Researcher: The target is a SprT-like domain-containing protein from Mycobacteriaceae: MSQTRFTVRHRADAGSPWFWLTVVVHDTIAELQAAAQRLRPSDVPGFWDNCAGCFQPHTGNLGSGYLGIMRLSHEQLTADTIIHEAVHAAVAYTWRSRGLKAIHLNPYSQRSMNEREEVMAHAVNGIACALLKHLQVSTCR

The starting design is a 77-residue minibinder: SKEEEKFLRRARKRMKKAGLSEENIDDVLDFLMMAFGIMVRATGASSPESLKKLRKSAFKGFEFFLPMMIEDIKRNS

Predicted structure:
Amino acid sequence: MSQTRFTVRHRADAGSPWFWLTVVVHDTIAELQAAAQRLRPSDVPGFWDNCAGCFQPHTGNLGSGYLGIMRLSHEQLTADTIIHEAVHAAVAYTWRSRGLKAIHLNPYSQRSMNEREEVMAHAVNGIACALLKHLQVSTCR
Amino acid sequence: SKEEEKFLRRARKRMKKAGLSEENIDDVLDFLMMAFGIMVRATGASSPESLKKLRKSAFKGFEFFLPMMIEDIKRNS
Repeated sequence: MSQTRFTVRHRADAGSPWFWLTVVVHDTIAELQAAAQRLRPSDVPGFWDNCAGCFQPHTGNLGSGYLGIMRLSHEQLTADTIIHEAVHAAVAYTWRSRGLKAIHLNPYSQRSMNEREEVMAHAVNGIACALLKHLQVSTCR
Repeated sequence: SKEEEKFLRRARKRMKKAGLSEENIDDVLDFLMMAFGIMVRATGASSPESLKKLRKSAFKGFEFFLPMMIEDIKRNS
């Protein structure tokens, strides 16, 4: 059996609600691209040409905190790919967890801008670490 | 960059057509540009070639967020 599927969760702290995403690790990049296309078709020529991974954010209005589907591939399961998609997942987390606060910037408040960036950076770290634990056992403790 | 300008122009046009205010449009784009900055730092991209490839893939991924963000803003405006 070639396809791996698991869940990654993240929250800002112990008092914050959990958000989660589905991870699918495809056997090949071609399989990844076909699955992504089936879920959200694109008619842009060459849209998938250089995609070795992707994150497809959830577009439904659920009250559950679901962020979407991350697609990776065994053919290119590298730190670069994992980090790249973790950033996209963190964008979804920051958007869903902060609501309109993610975009209602006070241009005169450095604290507001710093808080948003720190939330996203923390989510990158949390999601990337969770991915490494599921995908690699030799270096993660 | 050419890929960044193309994305920004397309995204702004789409958000305008959807009826979003200029303030909300600017805020969404600023949020996504912040996300790109984090991605550059997290991946360590530093050469012009690596940055060009990163921009192309990053902004392609951001295209998936626009429908969700537009819907969320309209629902909560």

Where do they meet?

Modeller: Binder helix 2 lies against target Val87, Glu117 and Met120, while helix 3 runs past target Phe47, Pro57, His88, Val91 and Trp95. All structures and outcomes here are computed, with no measured affinities behind them. Each mutant is built on and compared with the best design so far, the incumbent.

Researcher: What is the net effect of D30Q+A58L+M68Q on binding?

Modeller: A predicted net loss. Binder Gln30 gains contact with target Met113, but position 58 loses its backbone hydrogen bond to target His88, and residue 68 leaves target Trp95 and Arg96 for Thr59. No one mutation can be singled out.

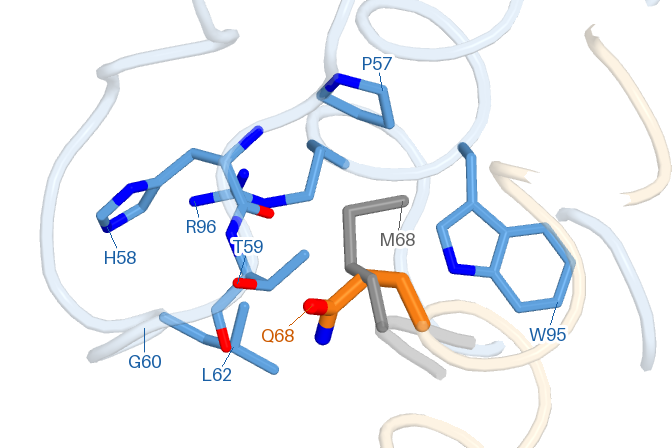
M68Q, with the old side chain gray, the new one orange and target residues, including Thr59, Trp95 and Arg96, blue. Dashes in these pictures mark polar contacts in a single prediction; the text counts only contacts that most of the models share.

Researcher: Tell me plainly whether D72S helps or harms binding.

Modeller: It harms predicted binding. Binder Asp72 hydrogen-bonds to target Trp95 and forms a salt bridge with Arg96. Serine still touches the tryptophan but makes neither bond, probably because it is shorter and uncharged.

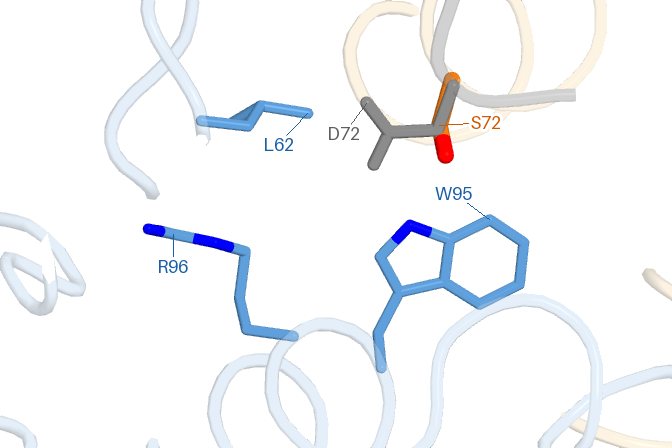
D72S beside target Leu62, Trp95 and Arg96.

Researcher: Is G61N a neutral change?

Modeller: No, it is predicted to be detrimental. Asparagine hydrogen-bonds to target His88, which glycine only grazes, but binder Phe62 loses that histidine and binder Met39 loses target His84. The added side chain may unsettle its neighbours.

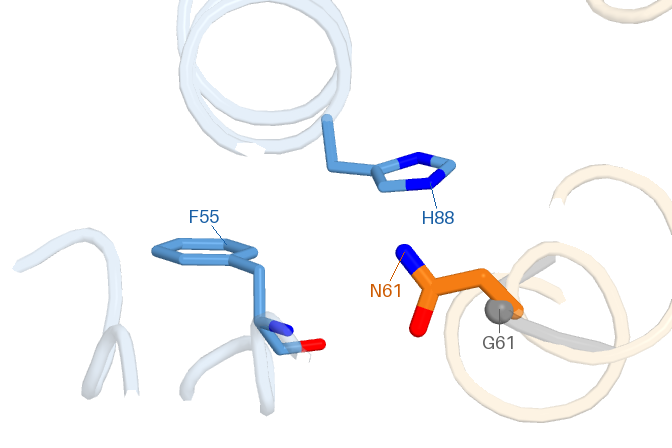
G61N beside target Phe55 and His88.

Researcher: Is binding preserved, improved or reduced following F65Y?

Modeller: Greatly reduced, in the prediction. Binder Phe65 sits among target Phe55, Pro57, His88, Val91 and Ala92. Tyrosine adds hydrogen bonding to His88 but loses Phe55 and Ala92, suggesting that its hydroxyl is hard to accommodate in this largely nonpolar spot.

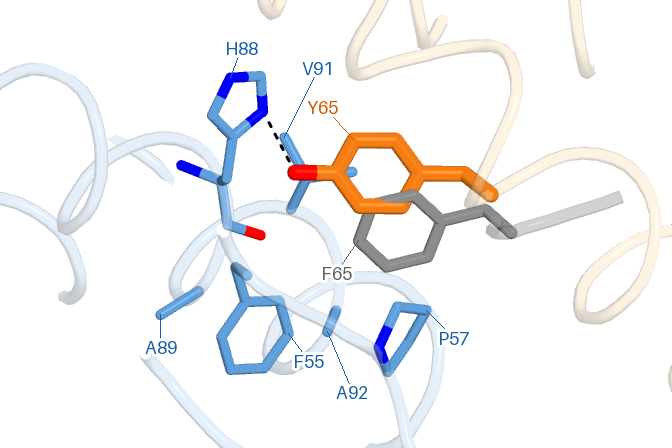
F65Y among target Phe55, Pro57, His88 and Ala92.

Researcher: Does M69W retain less affinity than the incumbent?

Modeller: Yes, its expected affinity is lower. Binder Met69 rests on target Trp95, and tryptophan reaches Val91 as well. However, binder Met68 loses Trp95, so the large indole may crowd it out.

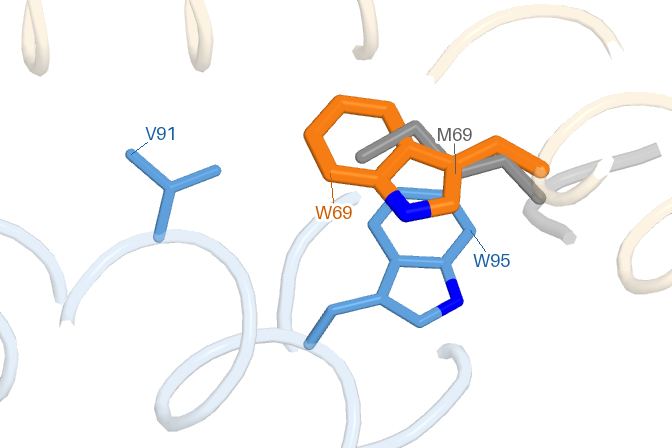
M69W beside target Val91 and Trp95.

Researcher: State whether A42W is favourable or unfavourable for binding.

Modeller: Unfavourable, as modelled. Binder Ala42 only skims target Ile83 and Val87. Tryptophan extends to target Val124 and Asn125, while binder Phe31 loses target Arg116. The bulk may alter how helix 2 sits, though the contacts give no clear cause.

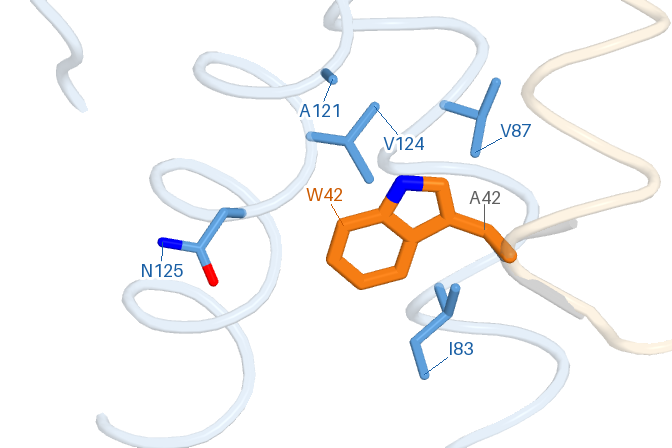
A42W near target Ile83, Val87, Val124 and Asn125.

Researcher: What is the net effect of D27E+M39L+M69F?

Modeller: A net gain in predicted binding, so this mutant replaces the starting design as incumbent. The longer binder Glu27 settles against target Ile103, which aspartate hardly reaches. Binder Leu39 keeps target His84 and Val87 but releases His88, and binder Phe69 puts an aromatic ring in place of methionine against target Trp95. Any of these could contribute.

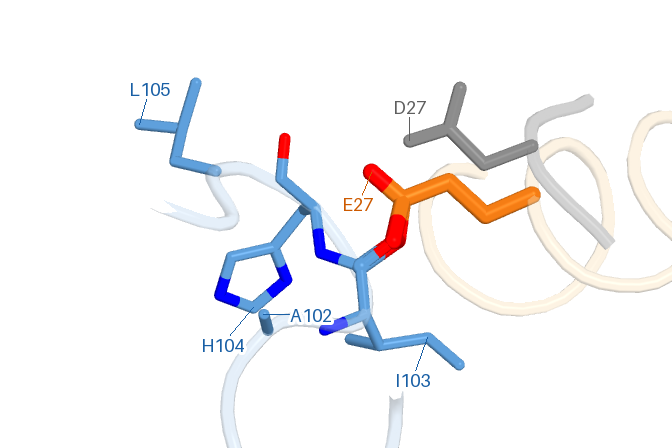
D27E near target Ile103 and His104.

Researcher: Does E23A help or harm?

Modeller: Neither, really: computed binding is about the same, and the incumbent stays. Binder residue 23 has no lasting target contact in either form, although binder Glu27 moves from target Ile103 to Trp95.

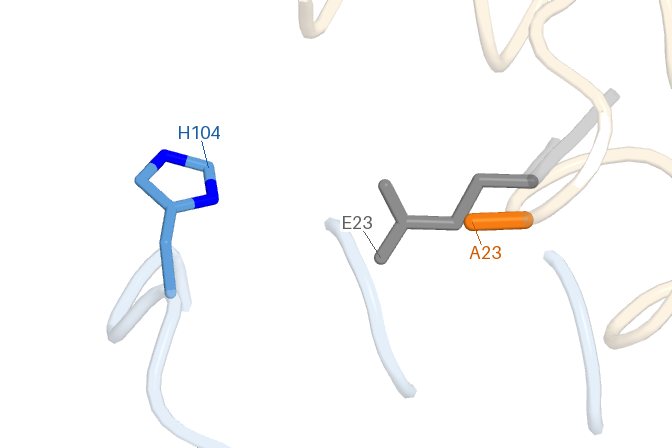
E23A with target His104.

Researcher: Is L32Q+A42V+L54I neutral as far as binding goes?

Modeller: No, it is predicted to be strongly detrimental. Binder Val42 gains target Ile83 and Val124, residue 32 loses its faint touch on target Val91, and residue 54 still just brushes target His84. Elsewhere, binder Phe62 and Phe64 lose target His88 and Pro57, respectively. A polar glutamine replacing leucine might disturb the binder's own packing, but its effect is not isolated.

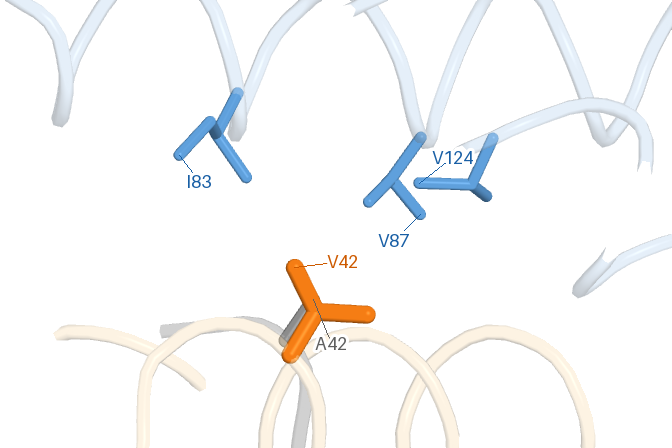
A42V near target Ile83, Val87 and Val124.

Researcher: Does L32W+A35L+D72E preserve, improve or reduce binding?

Modeller: It sharply reduces predicted binding. In the incumbent, binder Leu32 grazes target Val91, Ala35 meets target Met120, and Asp72 hydrogen-bonds to target Trp95. The mutant cannot be placed reliably, so its contacts are unknown. Every replacement is larger, which makes crowding one possibility.

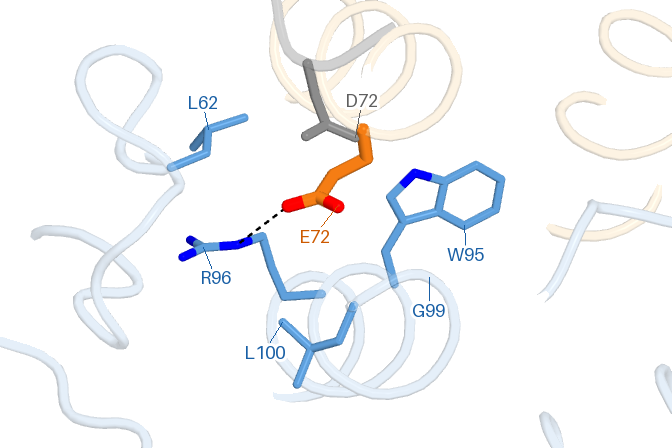
D72E with target Leu62, Trp95 and Arg96.

Researcher: Does G61Y+E63F+M68A retain less affinity than the incumbent?

Modeller: Yes, far less is expected. Binder Tyr61 leans on target His88, but binder Phe62 and Phe65 lose it, echoing the displacement with G61N. Binder residue 63 also gives up target Phe47, and Ala68 falls short of target Pro57 and Trp95. The damage could be shared.

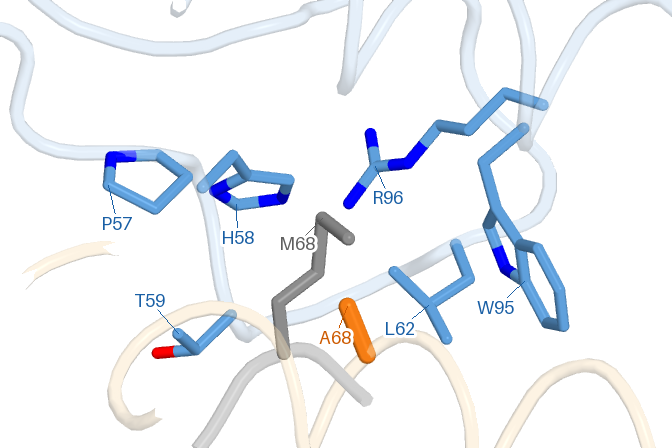
M68A near target Pro57, His58 and Trp95.

Researcher: Is F65A favourable or unfavourable?

Modeller: Favourable for predicted binding, and it becomes the incumbent. Alanine surrenders the ring's contacts with target Phe55, His88, Val91 and Ala92, and scarcely reaches Pro57. Meanwhile binder Phe69 gains target Val91, binder Phe64 gains target Arg40, and binder Asp72 forms a salt bridge with target Arg98. Removing the ring may let helix 3 settle better, which would also fit tyrosine's poor showing.

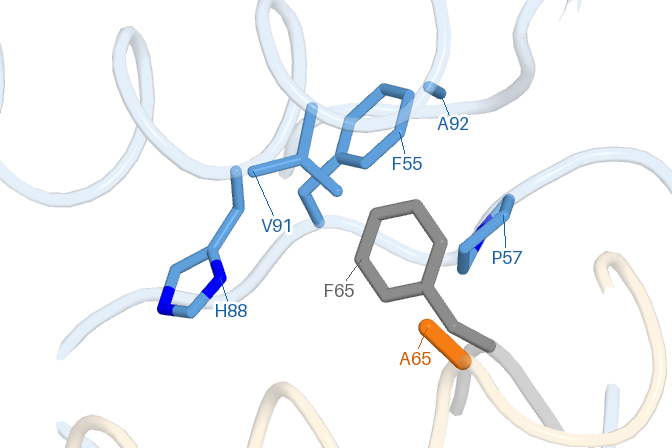
F65A among target Phe55, Pro57, His88 and Val91.

Researcher: What net effect does M68N have?

Modeller: A large net loss in computed binding. Binder Met68 now nestles against target Pro57, Ala92 and Arg96, whereas asparagine only skirts the target loop from Pro57 to Thr59. Binder Phe69 loses target Val91, and the salt bridge to target Arg98 goes too. A long nonpolar side chain seems needed, consistent with the mutants carrying glutamine or alanine here.

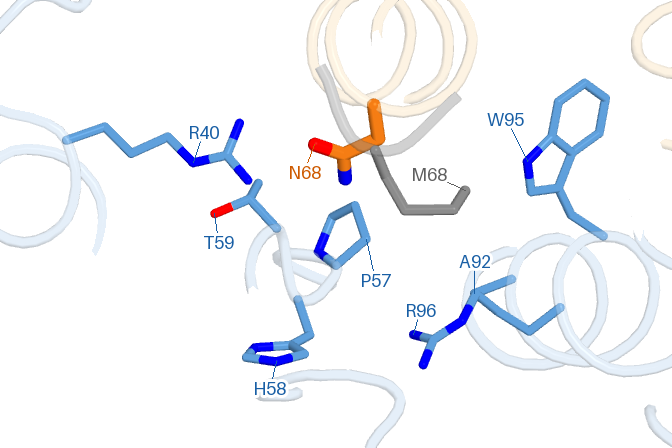
M68N near target Pro57, Thr59, Ala92 and Arg96.

Researcher: Tell me whether F64A helps or harms.

Modeller: It helps predicted binding and is carried forward. Alanine keeps target Phe47 and Trp48 while giving up Arg40, Gln56 and Pro57. Binder Lys60 gains target Cys51, and binder Glu63 gains target Phe47. The smaller residue plausibly lets this stretch of helix fit more closely.

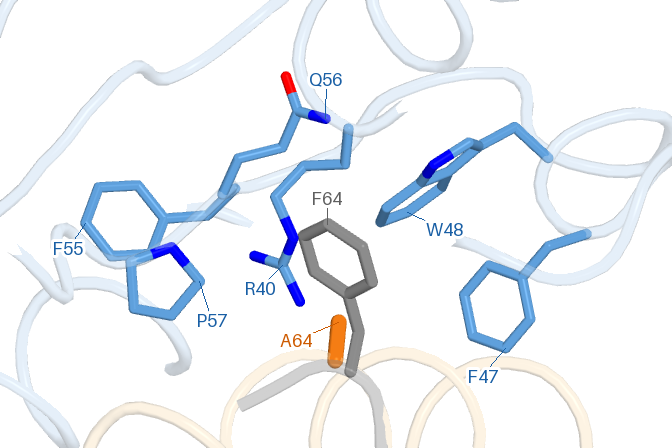
F64A near target Arg40, Phe47, Trp48 and Pro57.

Researcher: Is S57T a neutral change?

Modeller: Yes, neutral as modelled, so the incumbent keeps serine. Either side chain makes only glancing contact with target His84 and His88, and the extra methyl appears to add nothing.

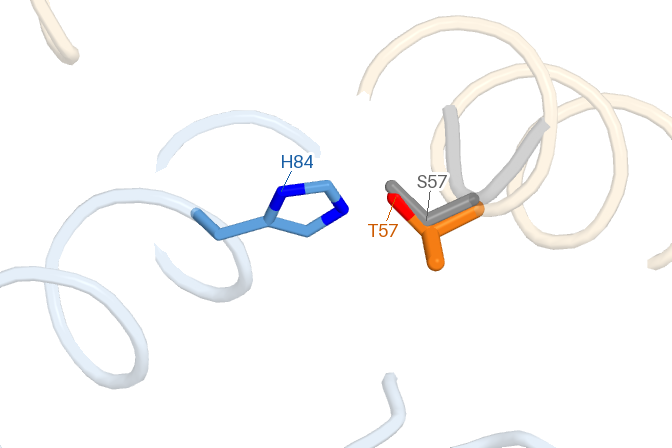
S57T beside target His84.

Researcher: Is binding preserved, improved or reduced following E27R+A42Y+A64Y?

Modeller: Reduced, the prediction says. Binder Arg27 hydrogen-bonds to target Ile103 and His104, Tyr42 to target Asn125, and Tyr64 to target Gln56. But binder Glu27's contact with target Trp95 and salt bridge to Arg116 are gone, as is binder Asp72's bridge to target Arg98. The new bonds may not repay the lost charge pairs and added bulk.

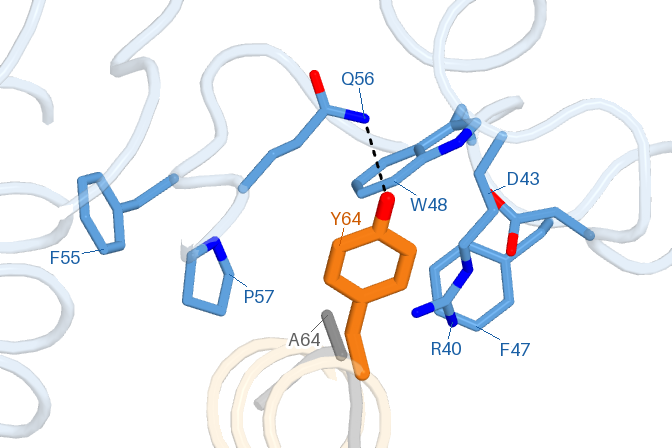
A64Y near target Arg40, Phe47, Trp48 and Gln56.

Researcher: Does P67I+F69A+D72E retain less affinity than the incumbent?

Modeller: Yes, its predicted affinity is much lower. Binder Ala69 loses the ring's hold on target Val91 and Trp95. Binder Glu72 trades target Trp95 and Arg98 for Leu62 and Arg96, and binder Ile67 meets target Pro41. The whole binder shifts, and helix 2 loses contacts too. Weaker packing around Trp95 is a plausible cause, though the mutations cannot be separated.

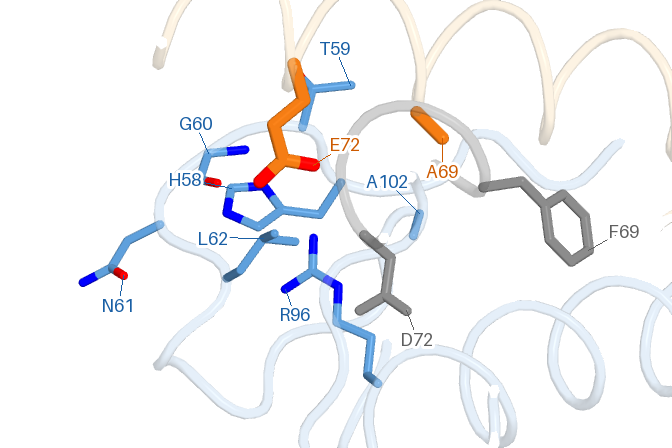
D72E and F69A near target Leu62 and Arg96, with the old binder laid onto the new pose.

Researcher: State whether V28E is favourable or unfavourable.

Modeller: Strongly unfavourable for modelled binding. Binder Val28 offers a nonpolar surface to target Trp95. Glutamate hydrogen-bonds to target Trp95 and Tyr108 and pairs with Arg116, but binder Glu27 loses both Trp95 and Arg116. The new carboxylate seems to compete with its neighbour, and may be costly to remove from water.

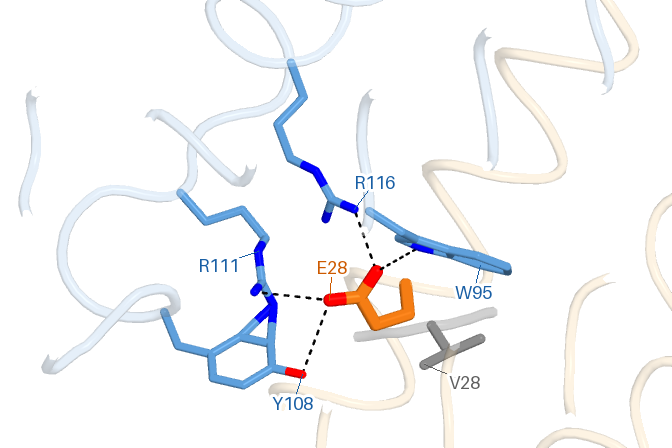
V28E near target Trp95, Tyr108 and Arg116.

Researcher: Which design is best overall?

Modeller: The one carrying D27E+M39L+F64A+F65A+M69F, which has a confidently modelled interface and is predicted to bind far better than the start: SKEEEKFLRRARKRMKKAGLSEENIDEVLDFLMMAFGILVRATGASSPESLKKLRKSAFKGFEAALPMFIEDIKRNS

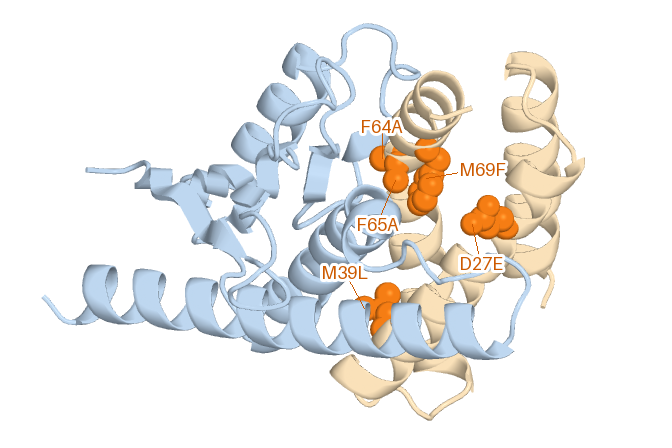
The final complex, with the target pale blue, the binder pale orange and side chains that differ from the start as orange spheres.

Researcher: What does this target want from a binder?

Modeller: The predictions favour nonpolar packing around target Val91 and Trp95, supplied by binder Val28, Phe31, Phe69 and Ile73, with the long Met68 reaching target Pro57 and Ala92. Along helix 2, binder Met34, Ala35 and Ile38 cover target Met120, and Leu39 meets target His84 and Val87. Charge pairs accompany this packing: binder Glu27 with target Arg116, binder Arg41 with target Glu117, and binder Asp72 with target Arg98, alongside its hydrogen bond to Trp95. Among these, single mutations support Val28, Met68 and Asp72; the rest are inferred from contacts or combined mutations.

At binder positions 64 and 65, the predictions favour alanine, even though aromatic rings touch more of the target. They disfavour enlarging binder Ala42 or Gly61, tryptophan at 69, a short or polar residue at 68, and glutamate at 28. Added contacts and hydrogen bonds often come at a neighbour's expense here, so judge each mutation by what happens across the whole interface.